Engineer: The target is a DUF982 domain-containing protein from Rhizobiaceae: MRIRIGRAKPLEIDGPYAALNVMAHRWPDVRGDRYDKAKRLCMAALGRRVAACSIKDDFIEACIEADILEDPH

The starting design is a 75-residue minibinder: SNLTTDERIDIILKNIIKAAHHMTQHDSKKEQRKKIKSFQKIVDEAGKLAQSPKMKTLVDFFKEFLDYLLEVASR

Folding the sequences together gives this model.
Amino acid sequence: MRIRIGRAKPLEIDGPYAALNVMAHRWPDVRGDRYDKAKRLCMAALGRRVAACSIKDDFIEACIEADILEDPH
Amino acid sequence: SNLTTDERIDIILKNIIKAAHHMTQHDSKKEQRKKIKSFQKIVDEAGKLAQSPKMKTLVDFFKEFLDYLLEVASR
Repeated sequence: MRIRIGRAKPLEIDGPYAALNVMAHRWPDVRGDRYDKAKRLCMAALGRRVAACSIKDDFIEACIEADILEDPH
Repeated sequence: SNLTTDERIDIILKNIIKAAHHMTQHDSKKEQRKKIKSFQKIVDEAGKLAQSPKMKTLVDFFKEFLDYLLEVASR
């Protein structure tokens, strides 16, 4: 999965740690309900309490909320 | 050449994930609680040493993660 934040090069997100790292290091300052939900689900996936594939949609919703989801072009 | 403090913290956090993985598969709830409390101490120390605000934020996420794991292990 790829995202783009501002004018930075696209980032490859390949697991819940990478997702949390981006959420900590590179996320926009404004953070909403989708961000909070995605954070909790990423933490659950990190502990293997849920499958990593099952949280993908919630992470995408957080990216859409923050306007950072990359177009593959 | 040498790793920065924040790069060392990143390695520590990744290793905690691996240890938590193994713990969940192999350890009783009692053993899990014991290991989680040890991880909490390590993450607390990492937070004191973290150099950048961004690494401090990631360390705070791991504090929340470990609190969650401890709560689950305590059910």

Where do they meet?

Analyst: Binder helices 1 and 3 cover a mostly helical patch of the target. Its Tyr17, Leu20, Met23, Ala24, Met43 and Leu46 offer a hydrophobic surface, bordered by His25 and the positively charged Lys39, Arg48 and Arg49. All structures and binding changes here are computed, and none is confirmed by measurement.

Engineer: The start is the current lead. What does I17L do, where binder Ile17 on helix 1 touches target Tyr17 and Leu46?

Analyst: It is predicted to bind worse, and no reliable pose emerges. Leucine is similar in size and hydrophobicity, so its different branching may be the difficulty.

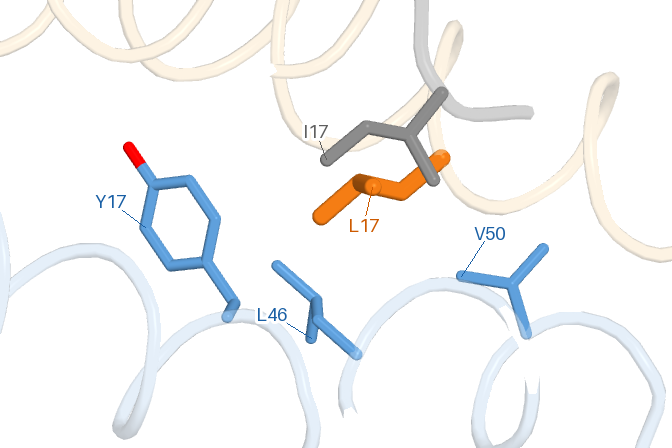
I17L near target Tyr17 and Leu46, with the old side chain gray, the new one orange and target residues blue. In every panel, a dashed line is a polar contact in that particular model; the text goes by what most predictions agree on, which may be fewer bonds.

Engineer: On helix 3, binder Leu58 rests against target Tyr17, Leu20, Asn21 and Ala24. How does L58Y fare?

Analyst: That replacement is expected to hurt. Its geometry is uncertain, but a bulky ring may not fit the space that leucine occupies.

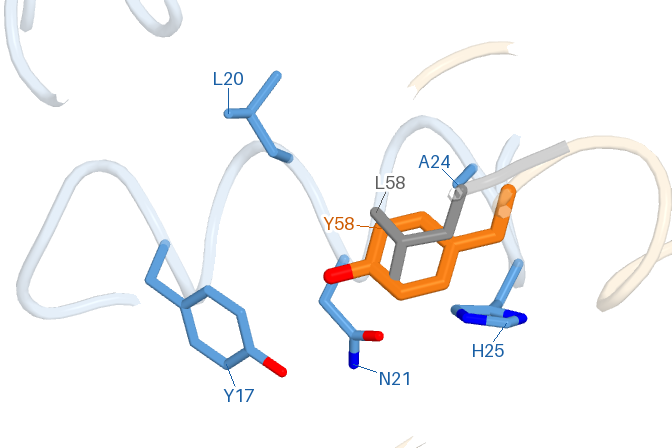
L58Y among target Tyr17, Leu20, Asn21 and Ala24.

Engineer: And F65L? Binder Phe65 lies against target Leu46 and Gly47.

Analyst: The variant is predicted to bind more weakly. There is no dependable pose, though the smaller side chain may leave a gap in this arrangement of the helices.

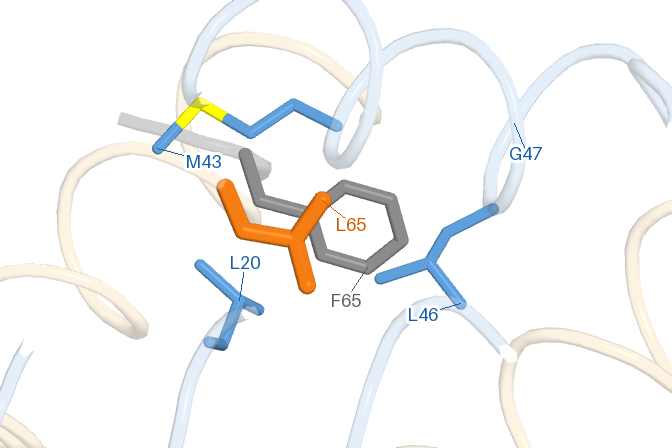
F65L beside target Met43, Leu46 and Gly47.

Engineer: What about L58V, at the leucine touching target Tyr17, Leu20, Asn21 and Ala24?

Analyst: It is predicted to bind worse, with its contacts unresolved. Since both a larger and a smaller residue lose here, the starting arrangement seems to suit leucine's size.

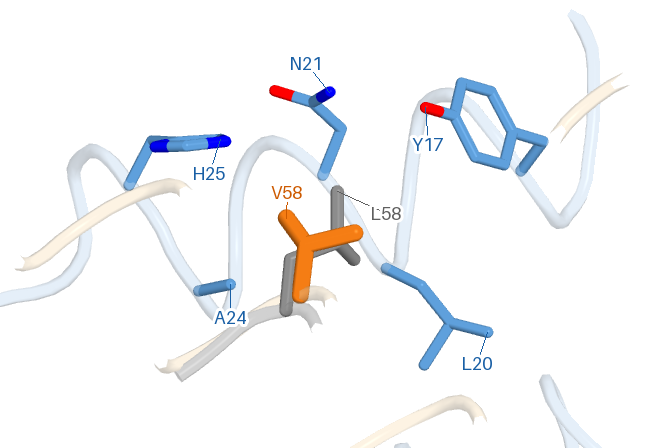
L58V laid onto the earlier pose, near target Tyr17, Leu20, Asn21 and Ala24.

Engineer: Binder Phe61 spans target Leu20, Met23, Ala24, Lys39 and Met43. What follows from F61T?

Analyst: It is expected to hurt. The binder cannot be placed with confidence, but a small, polar threonine probably cannot cover the broad nonpolar surface under the ring.

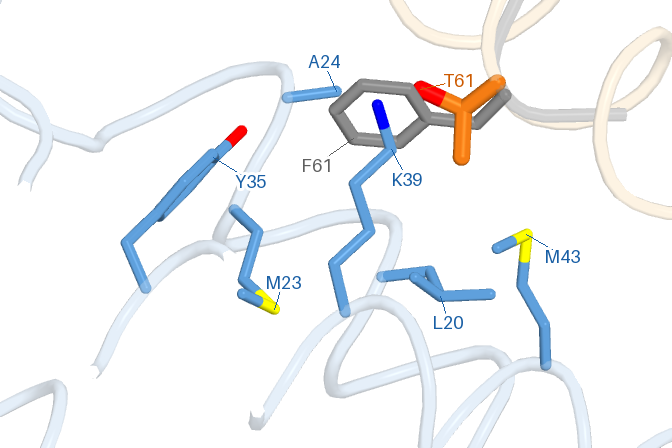
F61T amid target Leu20, Met23, Ala24, Lys39 and Met43.

Engineer: D10Y replaces a binder aspartate that hydrogen bonds to target Tyr17. What is the result?

Analyst: It is predicted to bind more weakly. Losing that bond or adding bulk could be responsible, and there is no trustworthy pose to tell them apart.

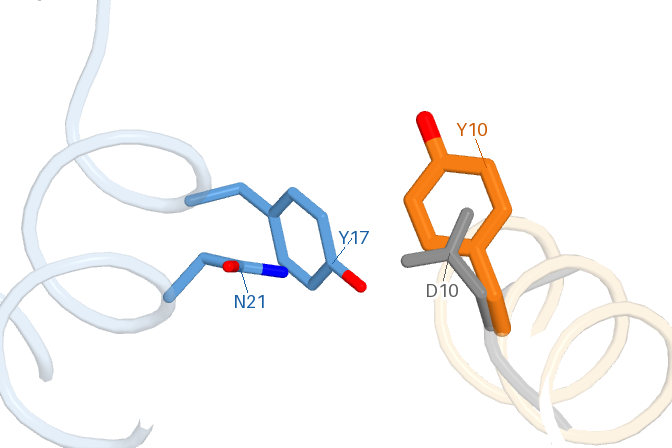
D10Y overlaid on the earlier pose, beside target Tyr17 and Asn21.

Engineer: This step combines M55I, T57R and F61T. Binder Met55 touches target His25, Thr57 touches Ala24, and Phe61 covers the patch around Met23. How do they do together?

Analyst: The combination is predicted to bind worse, and its placement is unclear. F61T is unfavorable alone and may be explanation enough; the other two cannot be judged separately.

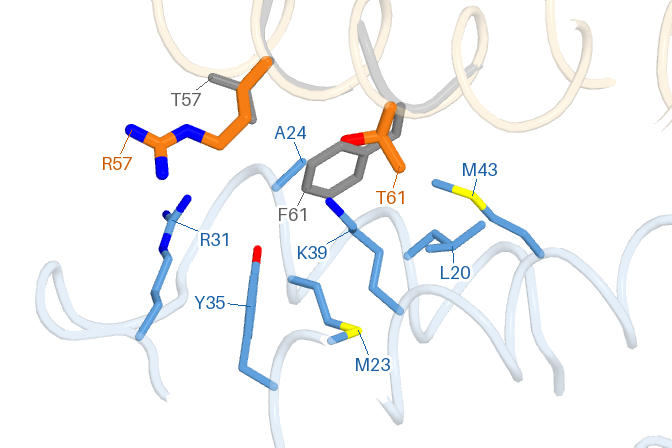
F61T and T57R laid onto the earlier pose, with target Met23, Ala24, Arg31 and Met43.

Engineer: What about T57D alone, at the threonine touching target Ala24?

Analyst: It is expected to hurt. The contacts are uncertain, but a carboxylate beside alanine might lose water without gaining a charged partner.

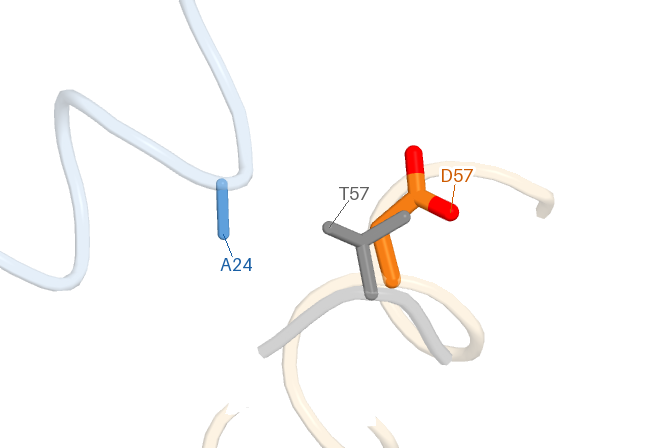
T57D next to target Ala24.

Engineer: Take I17K, F61Y and F62M. Binder Ile17 and Phe62 both touch target Tyr17 and Leu46, while Phe61 covers the Met23 patch.

Analyst: This variant is predicted to bind worse and has no well-defined pose. Bringing a charge and a hydroxyl onto nonpolar surface may be costly, though no single replacement can be blamed.

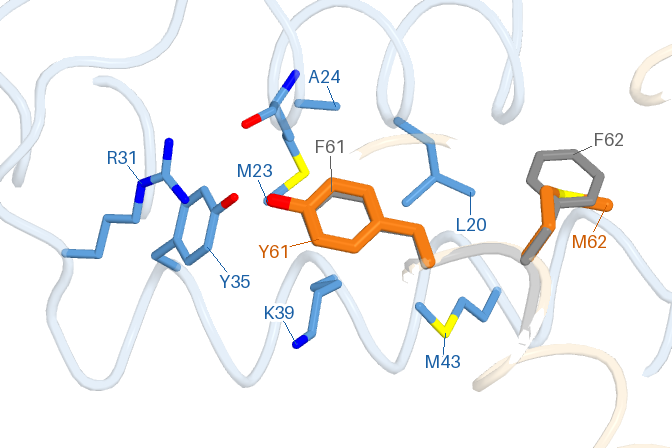
F61Y and F62M overlaid on the earlier pose, near target Leu20, Met23, Tyr35 and Met43.

Engineer: Binder His21 leans on target Arg48 and hydrogen bonds to it. What does H21Q do?

Analyst: Predicted binding is about the same, so it is not carried forward. Gln21 keeps both interactions and adds a hydrogen bond to the backbone of target Leu46. However, binder Leu58 loses contact with target Tyr17, as does binder Phe62 with Leu46, which may cancel the gain.

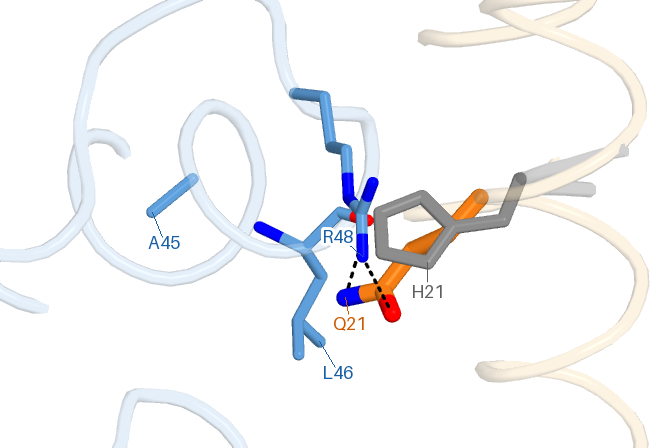
H21Q beside target Leu46 and Arg48.

Engineer: And I17V, at the isoleucine against target Tyr17 and Leu46?

Analyst: It is expected to make little difference, and the start remains the current lead. Val17 keeps Leu46 but no longer reaches Tyr17, suggesting that this particular contact is dispensable.

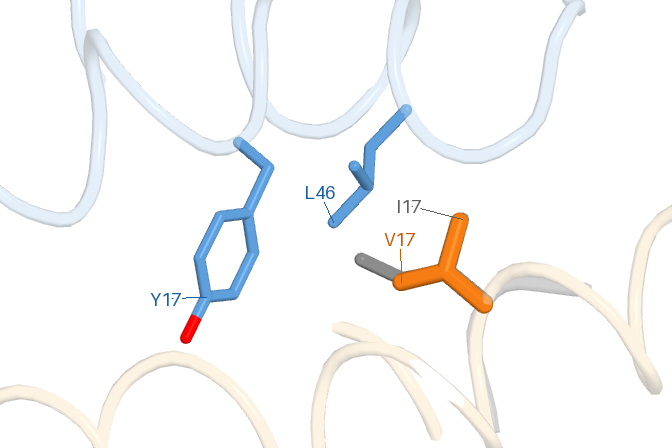
I17V with target Tyr17 and Leu46.

Engineer: How about I17D, F61K and E64Q? Binder Ile17 and Phe61 cover the hydrophobic surface, and Glu64 touches target Met43 and forms a salt bridge with Lys39.

Analyst: Together they are predicted to bind more weakly. No pose is reliable, but the set puts charges at two nonpolar contacts and removes the charge that pairs with Lys39, any of which could contribute.

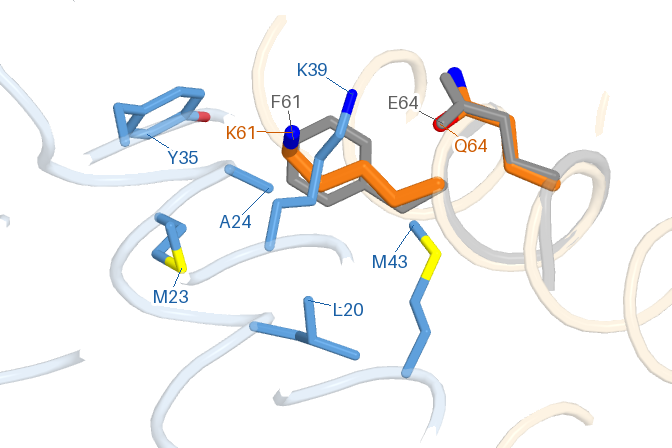
F61K and E64Q laid onto the earlier pose, near target Met23, Lys39 and Met43.

Engineer: Consider K14W, K54Y and F62L. Binder Lys14 touches target Tyr17, Lys54 touches His25 and hydrogen bonds to its backbone, and Phe62 meets Tyr17 and Leu46.

Analyst: This step is expected to hurt. With the new contacts unknown and none of the three isolated, the cause stays open.

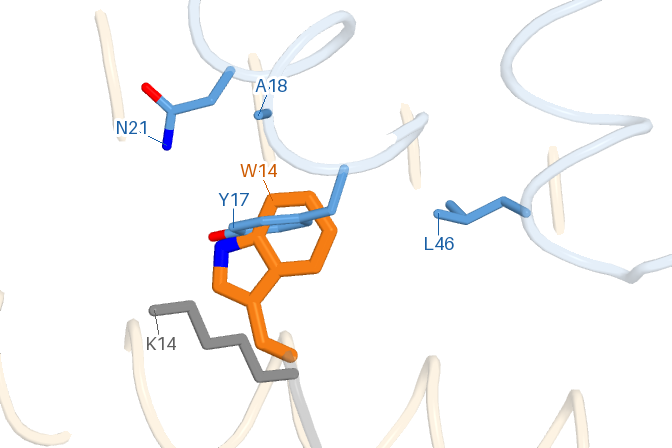
K14W overlaid on the earlier pose, near target Tyr17, Ala18 and Asn21.

Engineer: What about I17L, L58V and F65L together? Binder Ile17 touches target Tyr17 and Leu46, Leu58 meets Tyr17, Leu20, Asn21 and Ala24, and Phe65 meets Leu46 and Gly47.

Analyst: The combination is predicted to bind far better and becomes the current lead. The binder shifts on the target. Leu17 now lies against target Tyr17, Leu20 and Asn21, Val58 only grazes Ala24 and His25, and Leu65 rests on Met43 and Leu46.

Binder Asp10 moves its hydrogen bond from target Tyr17 to His25, and binder Lys14 moves its packing the same way. Binder Lys18 picks up Tyr17, while binder His21 loses its hydrogen bond to Arg48.

Each replacement is expected to hurt alone, so the benefit depends on combining them. Plausibly, smaller side chains on helix 3 let the binder settle differently, with Leu17 taking over surface that Leu58 vacates.

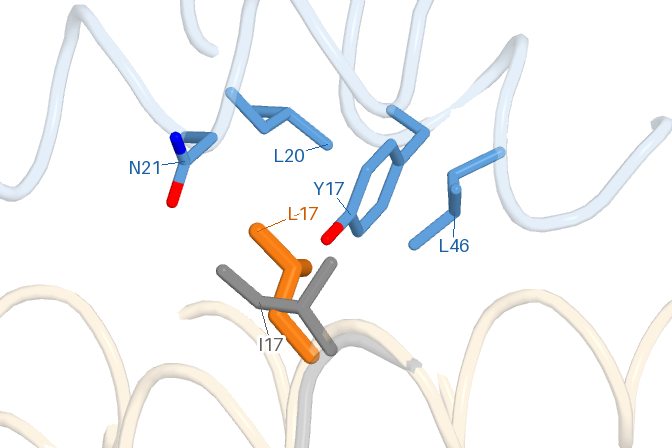
I17L with the old binder laid onto the new pose, among target Tyr17, Leu20, Asn21 and Leu46.

Engineer: Binder Leu65 now touches target Met43 and Leu46. What does L65I do?

Analyst: It is predicted to bind far worse, with no convincing pose. Isoleucine branches closer to the backbone, which may spoil the fit despite its equal size.

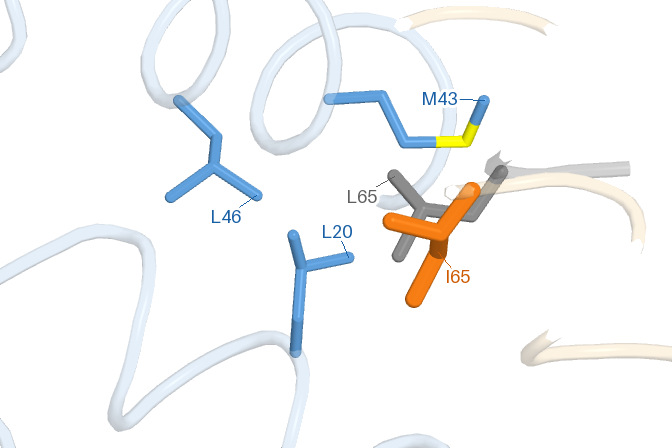
L65I near target Leu20, Met43 and Leu46.

Engineer: Binder Arg75, in the terminal loop, sits close to target Arg49. How does R75E fare?

Analyst: It is predicted to bind more tightly and joins the current lead. Glu75 forms a salt bridge with Arg49, so the likely reason is that attraction replaces repulsion between two positive charges.

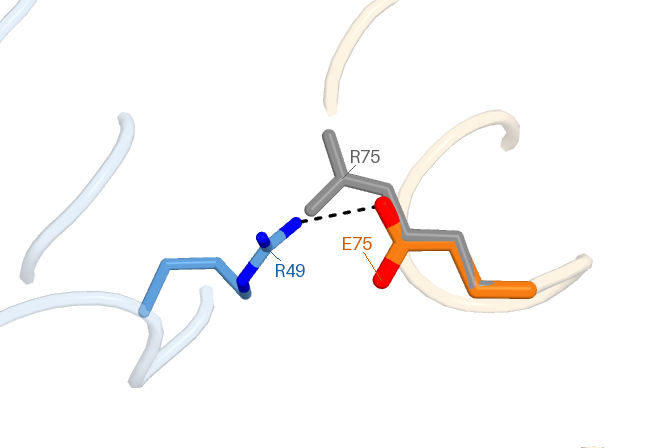
R75E beside target Arg49.

Engineer: Take Q25Y, V58Q and F62S. Binder Gln25 brushes target Arg48, Val58 grazes Ala24 and His25, and Phe62 now rests on His25.

Analyst: They are expected to hurt and are not kept. Tyr25 lies against target Arg48, and Gln58 touches and hydrogen bonds to His25, but Ser62 makes no lasting contact. Binder Asp10 loses its bond to His25, and binder Thr24 trades its packing against Leu46 for a bond from its own backbone to Arg48. The losses apparently outweigh the gains, though their shares cannot be separated.

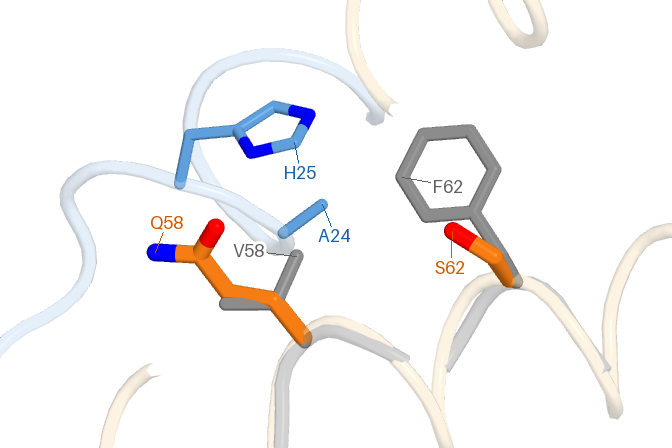
V58Q and F62S near target Ala24 and His25.

Engineer: Binder Thr24 touches target Leu46 and hydrogen bonds to its backbone. What about T24Y?

Analyst: It is predicted to bind far more weakly. Tyr24 lies on target Gly47 and its backbone bonds to Arg48, but both Leu46 interactions vanish. Threonine's short reach probably places a hydroxyl where tyrosine cannot.

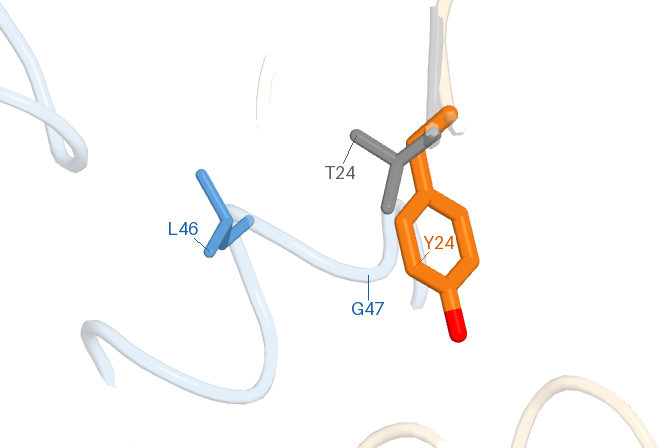
T24Y beside target Leu46 and Gly47.

Engineer: Which design ranks highest overall?

Analyst: The one carrying I17L, L58V, F65L and R75E, which has a confidently modelled interface and is predicted to bind far better than the start: SNLTTDERIDIILKNILKAAHHMTQHDSKKEQRKKIKSFQKIVDEAGKLAQSPKMKTVVDFFKELLDYLLEVASE

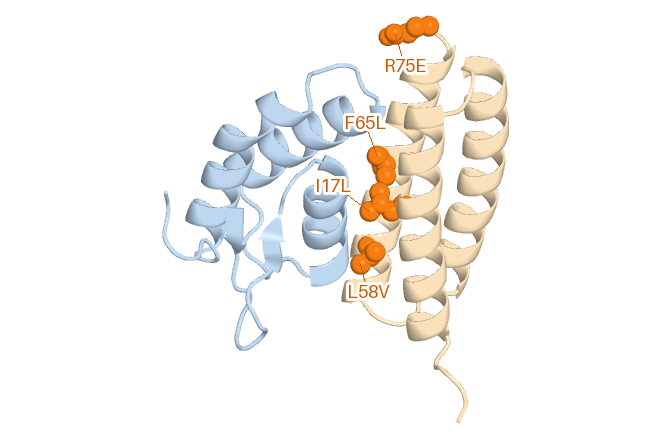
The final complex, with the target pale blue, the binder pale orange and side chains that differ from the start as orange spheres.

Engineer: What does this target want from a binder?

Analyst: The predictions favor a closely fitted hydrophobic center. Binder Phe61 spreads its ring over the target's Met23 patch, Leu17 meets target Tyr17, Leu20 and Asn21, and Leu65 and Tyr68 cover target Met43. Leucines at 17 and 65 and a small valine at 58 are favored as a set, although each loses alone.

Around that center, they favor acidic binder residues facing the target's positive charges, with Glu64 at Lys39 and Glu75 at Arg49. A short hydroxyl side chain at binder position 24 reaches the backbone of target Leu46, while binder Asp10, Lys14 and Phe62 gather around target His25.

They disfavor a small polar residue at binder position 61, isoleucine at 65, aspartate at 57, tyrosine at 24 and a positive charge facing Arg49. Charges in the hydrophobic center also look unfavorable, though that evidence comes only from combined replacements.